Tuning a minibinder against a Prochlorococcus thioredoxin domain

The starting design is a 63-residue, three-helix minibinder that rests its first and third helices against the target, thioredoxin domain 2 from Prochlorococcus. All structures and binding effects here are computed estimates and would need confirming by experiment.

Target sequence: MKRLLITLLAFLTFPNVYSSHLNNQRKFIVTSESTKESIELAKYLKNNGVVKYSAYWCPNCLNQSELFGKQAYSELNVVECARDSLDSQTQLCIDKKIKGFPTWEINGRLILGVLSLKELSKLTGFKN

Starting design: DEYEKALEIFVGDYEYQRTMLKNRRYRRRLRRLYRRTLRAGTLEALEEGLEEMKEIMREYFAQ

Predicted complex (target, then binder):
């Protein structure tokens, strides 16, 4: 009852407060299409324990995701570091000492920055 | 409690994200927001402060 009334007031009285309370919607939208190769790479990266540490508000994180496209990106193991996302794993990001985004973890090594699909393939041994 | 949850999120994001700012100007800007937000002491201030903190971080990382 109390939570319902607050939600209704927030909806009626505060522009964009509704979007602030939709934590599972706090993800950037990937718009580009994937190729068959990018999907295969993304699956390979996940199967080999590669992790992308990401924040939904970070422009370079979006740039990275657009290199994969929406289908391939959905195959990746992505850790959300922004605490205001419901799906966040912020403590993992802190424990791993992630200090910028995106950061790739490949074989225990942390690599800061946007990496091309070619670079990711080379770093992980992915071959078509 | 919504206020306490929002406070935990805001404080946690501040403490973590300030460690990423290597620029003194951005660190001071984030600290001023933090102090101002906590001084206001309302749920609305915390929600607005979270959005403003994200804007500061986006600006810093867009350079």
């Amino acid at each position: 009852m109390k939570r319902l009334l607050i939600t209704l007031l927030a909806f009626l009285t505060f522009p964009n407060v509704y979007s602030s309370h939709l934590n599972n919607q706090r993800k950037f939208i990937v718009t580009s299409e994937s190729t068959k190769e990018s999907i295969e790479l993304a699956k390979y990266l996940k199967n080999n324990g590669v992790v992308k540490y990401s924040a939904y508000w970070c422009p370079n994180c979006l740039n990275q995701s657009e290199l994969f496209g929406k289908q391939a990106y959905s195959e990746l193991n992505v850790v959300e570091c922004a605490r205001d996302s419901l799906d966040s794993q912020t403590q993992l990001c802190i424990d791993k000492k992630i200090k910028g985004f995106p950061t790739w973890e490949i074989n225990g090594r942390l690599i800061l920055g946007v990496l091309s699909l070619k670079e990711l393939s080379k770093l992980t041994g992915f071959k078509n | 409690d919504e206020y306490e949850k929002a406070l935990e999120i805001f404080v946690g994001d501040y403490e973590y994200q300030r460690t990423m700012l290597k620029n003194r100007r951005y660190r001071r800007r984030l600290r001023r927001l933090y102090r101002r937000t906590l001084r206001a002491g309302t749920l609305e201030a915390l929600e607005e402060g979270l959005e403003e903190m994200k804007e500061i971080m986006r600006e810093y990382f867009a350079q």

The site consists mostly of loops. Binder helix 1 runs from the target's R83 and D84, past its helical T90, C93 and I94, to K99 and F101. Helix 3 lies along the target's H21, Y56 and W57. Every mutation is made in the binder, on the best design so far, called the incumbent.

1. Problem: Is Y16H predicted to improve binding to the target? Solution: No, it makes predicted binding worse. Binder Y16, on helix 1, nestles against the target's T90, C93 and I94 and hydrogen bonds to the backbone of I98. With histidine, the complex cannot be modelled reliably. The smaller, more polar ring probably covers this largely nonpolar patch less well and falls short of the backbone. Y16 stays.

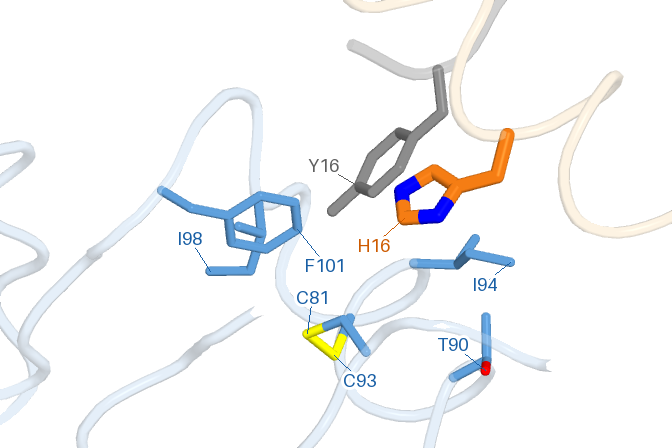
Y16H near target T90, C93, I94 and I98, with the old side chain gray, the new one orange and target residues blue. These views use one predicted model apiece and draw its polar contacts as dashes; a bond that most other predictions lack is treated as absent in the text.

2. Problem: Quick check on Y16M: predicted gain, loss or wash? Solution: Loss. Methionine is hydrophobic enough for the target's C93 and I94, but it has no ring and no hydroxyl to offer the I98 backbone. The binder's placement becomes uncertain, suggesting that nonpolar character alone cannot replace tyrosine here.

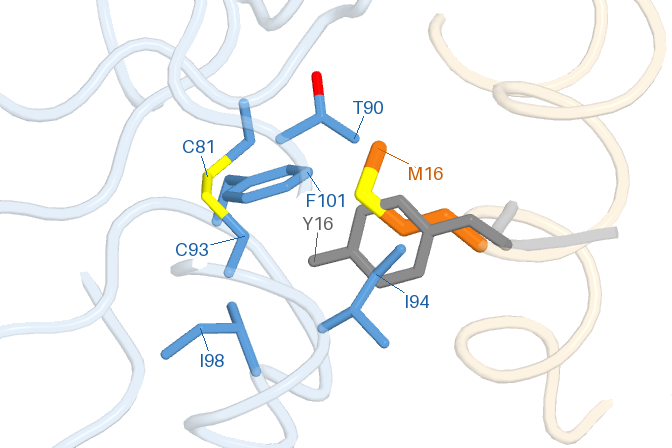
Y16M with target C81, T90, C93, I94, I98 and F101.

3. Problem: Is the F61L variant expected to bind more tightly than the incumbent? Solution: No, less tightly. Near the end of helix 3, binder F61 touches the target's W57 and G100, while leucine reaches only W57. New contacts from binder Y16 to target F101 and binder R58 to target P59 do not make up the difference. Glycine leaves its backbone exposed, and a broad, flat ring may cover it better.

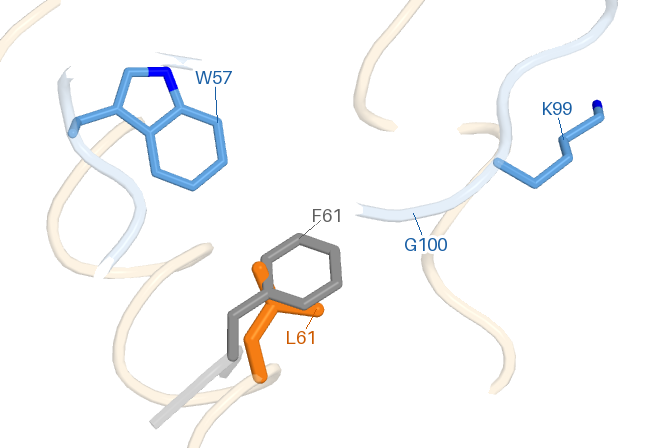
F61L beside target W57, K99 and G100.

4. Problem: Assess whether the I9F variant is likely to gain or lose affinity. Solution: Likely to lose it. Binder I9, on helix 1, leans against the target's R83 and D84. The phenylalanine variant has no dependable binding arrangement. Its larger ring may crowd that loop, though no new contacts are available to confirm this.

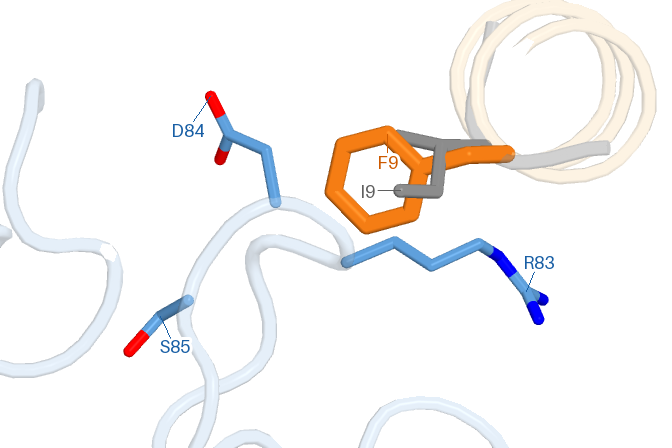
I9F, with the variant laid onto the earlier design's pose, near target R83, D84 and S85.

5. Problem: Do K54M, M57Y and R58Y together improve predicted binding? Solution: No, they make it far worse. All three helix 3 residues originally touch the target's W57. Binder K54 also lies against and hydrogen bonds to target Y56, and forms a salt bridge with D84. Methionine can supply neither polar link, and the tyrosines add bulk around the tryptophan. The variant cannot be placed with confidence, and the blame cannot be assigned to any one mutation.

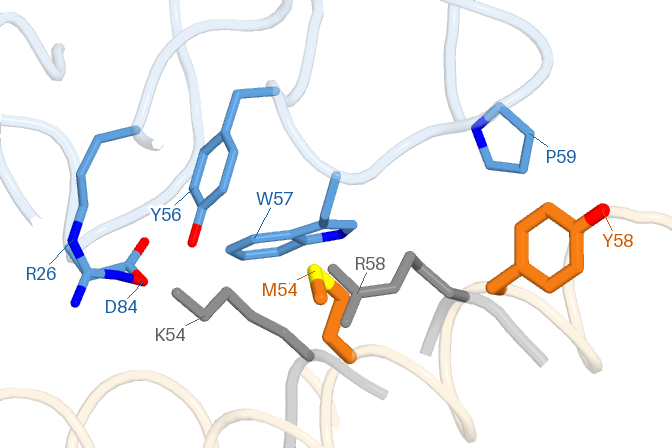
K54M and R58Y among target R26, Y56, W57, P59 and D84.

6. Problem: Does E47I come out as a computed gain, loss or wash? Solution: Loss. Binder E47, on helix 3, hydrogen bonds to the target's H21. Isoleucine still touches that histidine but cannot bond to it, so a polar partner appears to suit this spot better.

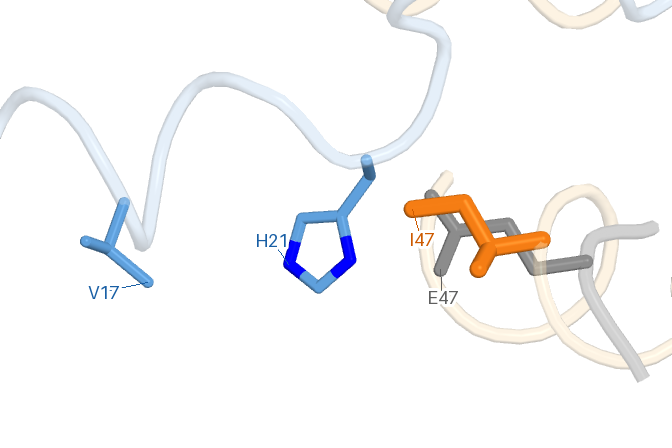
E47I near target V17 and H21.

7. Problem: Should the M57F variant bind more tightly than the incumbent? Solution: No, it is predicted to bind far less tightly. Binder M57 rests against the target's W57, and phenylalanine leaves the model without a settled complex. Flexible methionine can probably mould itself to the tryptophan where a rigid ring cannot. That would also fit design 5, which put tyrosine here.

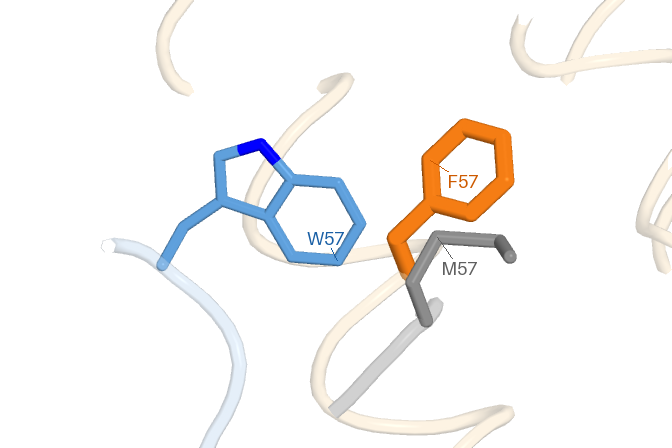
M57F next to target W57.

8. Problem: Assess the likely effect of K5E, E48R and E55K together on affinity. Solution: A likely gain. None of the original residues holds a lasting contact with the target. Now binder E5, on helix 1, touches and hydrogen bonds to target S19, while binder A6 meets target H21. R48 and K55, on helix 3, still have no regular target partner. The new helix 1 contacts may help, as may the altered surface charge, but these effects are not separated. All three mutations enter the incumbent.

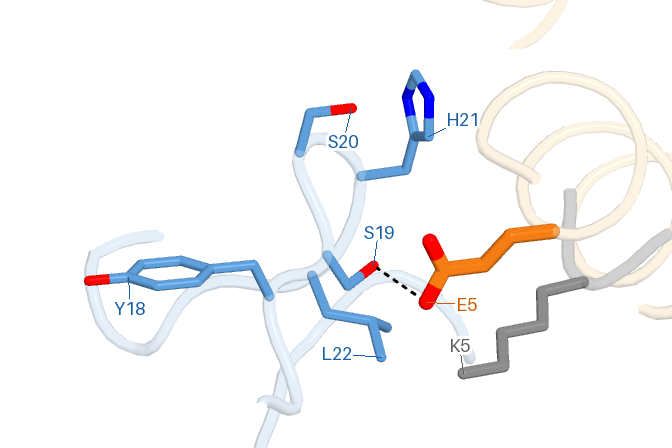
K5E alongside target Y18, S19, S20, H21 and L22.

9. Problem: Does D13E improve modelled binding? Solution: No, it makes it far worse. Binder D13, on helix 1, lies against the target's R83 and hydrogen bonds to its backbone, despite the like charge of target D84 nearby. Glutamate keeps the charge but adds a carbon, and no trustworthy complex emerges. The extra reach may be hard to accommodate in this particular design, but the cause is unclear.

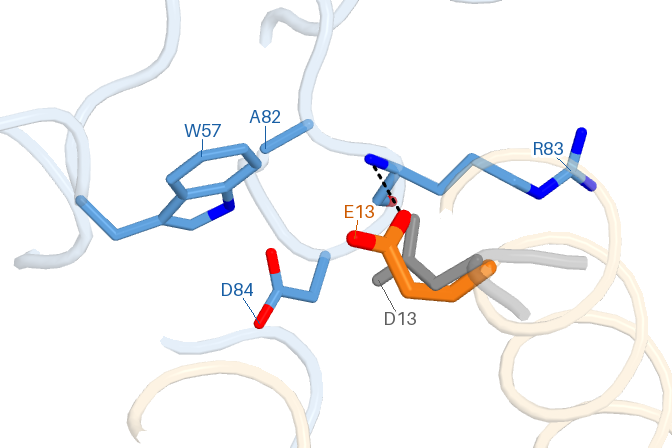
D13E near target W57, A82, R83 and D84.

10. Problem: Checking Y16M on the current incumbent: predicted gain, loss or wash? Solution: A large loss. Binder Y16 still joins the target's T90, C93, I94 and I98 backbone, and methionine again leaves the binder's position unresolved. The mutations from design 8 apparently cannot stand in for the ring and its hydrogen bond.

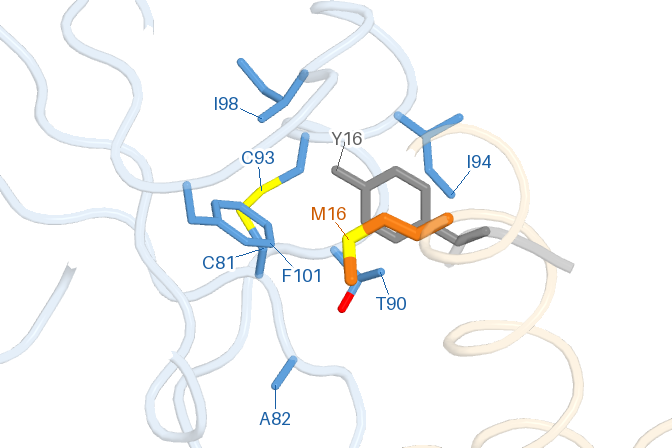
Y16M with target C81, A82, T90, C93, I94, I98 and F101.

11. Problem: Is the L30F variant predicted to bind more tightly than the incumbent? Solution: Yes, more tightly. Position 30 is on binder helix 2, and neither side chain keeps in touch with the target, so the contacts do not explain the gain. Phenylalanine might steady the binder's own fold. L30F is carried forward.

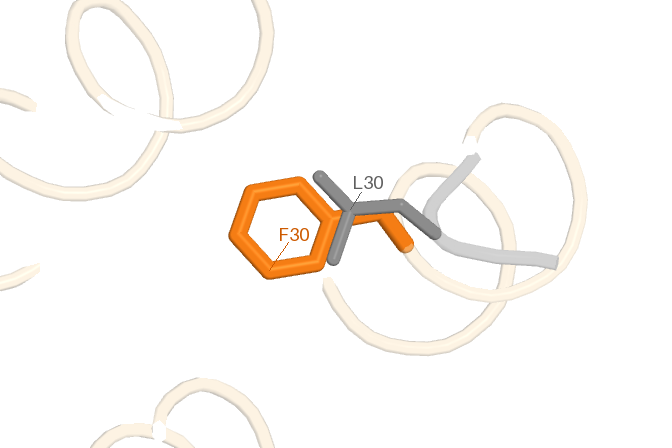
L30F, with no target residue close enough to be drawn.

12. Problem: Assess whether D13E, made with F30 in place, is likely to gain or lose affinity. Solution: Likely neither; affinity probably holds. Binder E13 keeps the contact and backbone hydrogen bond with target R83 and adds a contact with A82. It gives up the bond D13 makes to the D84 backbone in this incumbent, while staying near that negative charge. Elsewhere, binder A6 and I9 part from target H21 and L22 respectively, and binder K54 moves away from the like-charged target R26. These shifts may cancel. Set beside design 9, this suggests that tolerance for glutamate depends on the rest of the binder. D13 stays.

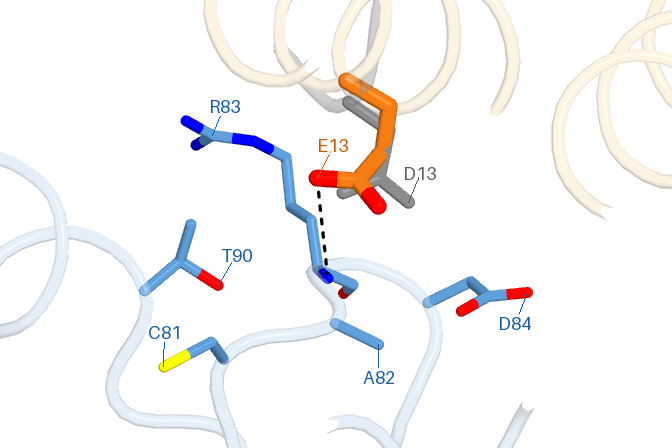
D13E beside target C81, A82, R83, D84 and T90.

13. Problem: Is E44I expected to improve binding? Solution: No, it makes predicted binding worse. Neither residue at this helix 3 position engages the target consistently. Binder A6 loses touch with target H21, but that also happens in design 12 with no net cost, so the contacts leave the result largely unexplained.

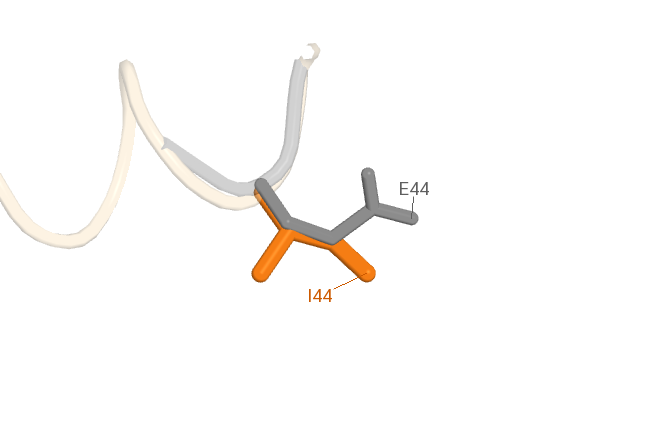
E44I, with no target residue near enough to be drawn.

14. Problem: Quick check on Q17Y: predicted gain, loss or wash? Solution: A large gain. In the incumbent, binder Q17 on helix 1 already touches the target's W57. Tyrosine keeps that contact and adds a hydrogen bond to the same residue. An aromatic ring with a polar tip plausibly suits tryptophan, which offers both a broad face and a hydrogen-bonding group. Q17Y joins the incumbent.

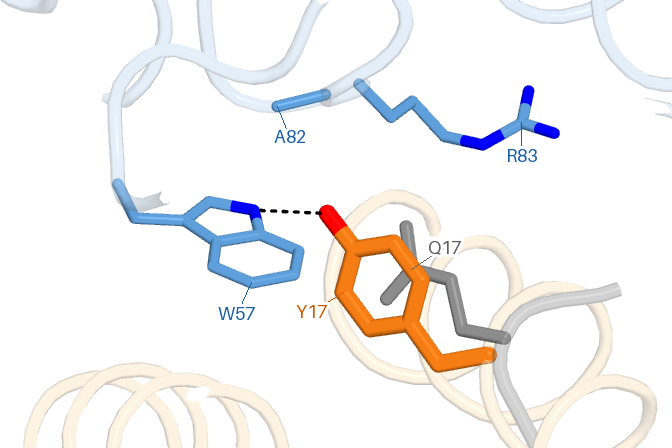
Q17Y with target W57, A82 and R83.

15. Problem: Does the K54R variant bind more tightly than the incumbent in the model? Solution: No, less tightly. Like lysine, arginine hydrogen bonds to target Y56, touches W57 and forms a salt bridge with D84, all close to the positive target R26. It even adds snug contact with Y56, so the contacts do not account for the loss. Its bulkier charged group may fit less comfortably. K54 stays.

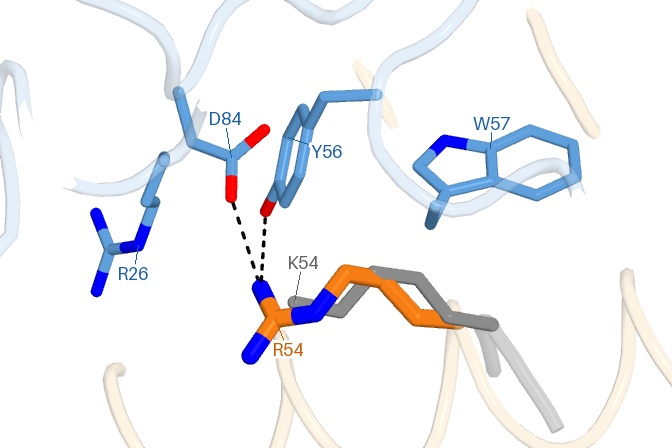
K54R among target R26, Y56, W57 and D84.

16. Problem: Assess whether the Y16R variant is likely to gain or lose affinity. Solution: Likely to lose a great deal. Binder Y16 here lies against the target's T90, C93, I94 and F101 and bonds to the I98 backbone. Arginine would bring a charge into this mostly nonpolar patch, and no reliable complex is found. Like histidine and methionine, it probably cannot match tyrosine's combination of shape and hydrogen bonding.

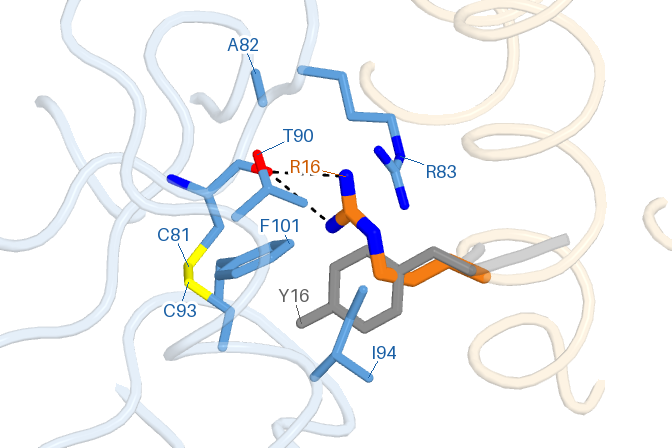
Y16R near target C81, A82, R83, T90, C93, I94 and F101.

The best overall is design 14, which carries K5E, Q17Y, L30F, E48R and E55K. It is predicted to bind far better than the starting design, and its interface is modelled with confidence.

Final design: DEYEEALEIFVGDYEYYRTMLKNRRYRRRFRRLYRRTLRAGTLEALERGLEEMKKIMREYFAQ

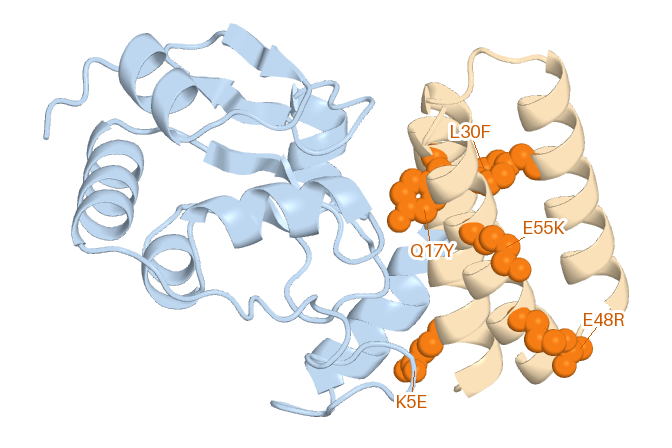
The whole final complex, with the target pale blue, the binder pale orange and the side chains that differ from the start as orange spheres.

On helix 1, the predictions favor tyrosine at binder position 16, covering the target's T90, C93, I94 and F101 and bonding to the I98 backbone. They favor another tyrosine at 17, against target W57. Compact I9 and D13 suit the target's R83 and D84 loop, while binder T19 and M20, never varied, meet target K99.

On helix 3, they favor lysine at 54 to link target Y56 and D84, and flexible methionine at 57 against the tryptophan. Phenylalanine at 61 covers target G100, and glutamate at 47 hydrogen bonds to target H21. Away from the interface, F30 is favored. So are E5, R48 and K55 as a set, although none has a persistent target contact in the final model.

The predictions argue against replacing binder Y16, putting rings at 9 or 57, shrinking F61, or trading E44 or E47 for isoleucine. Even mutations that preserve charge deserve caution, since K54R loses predicted affinity and D13E is neutral at best.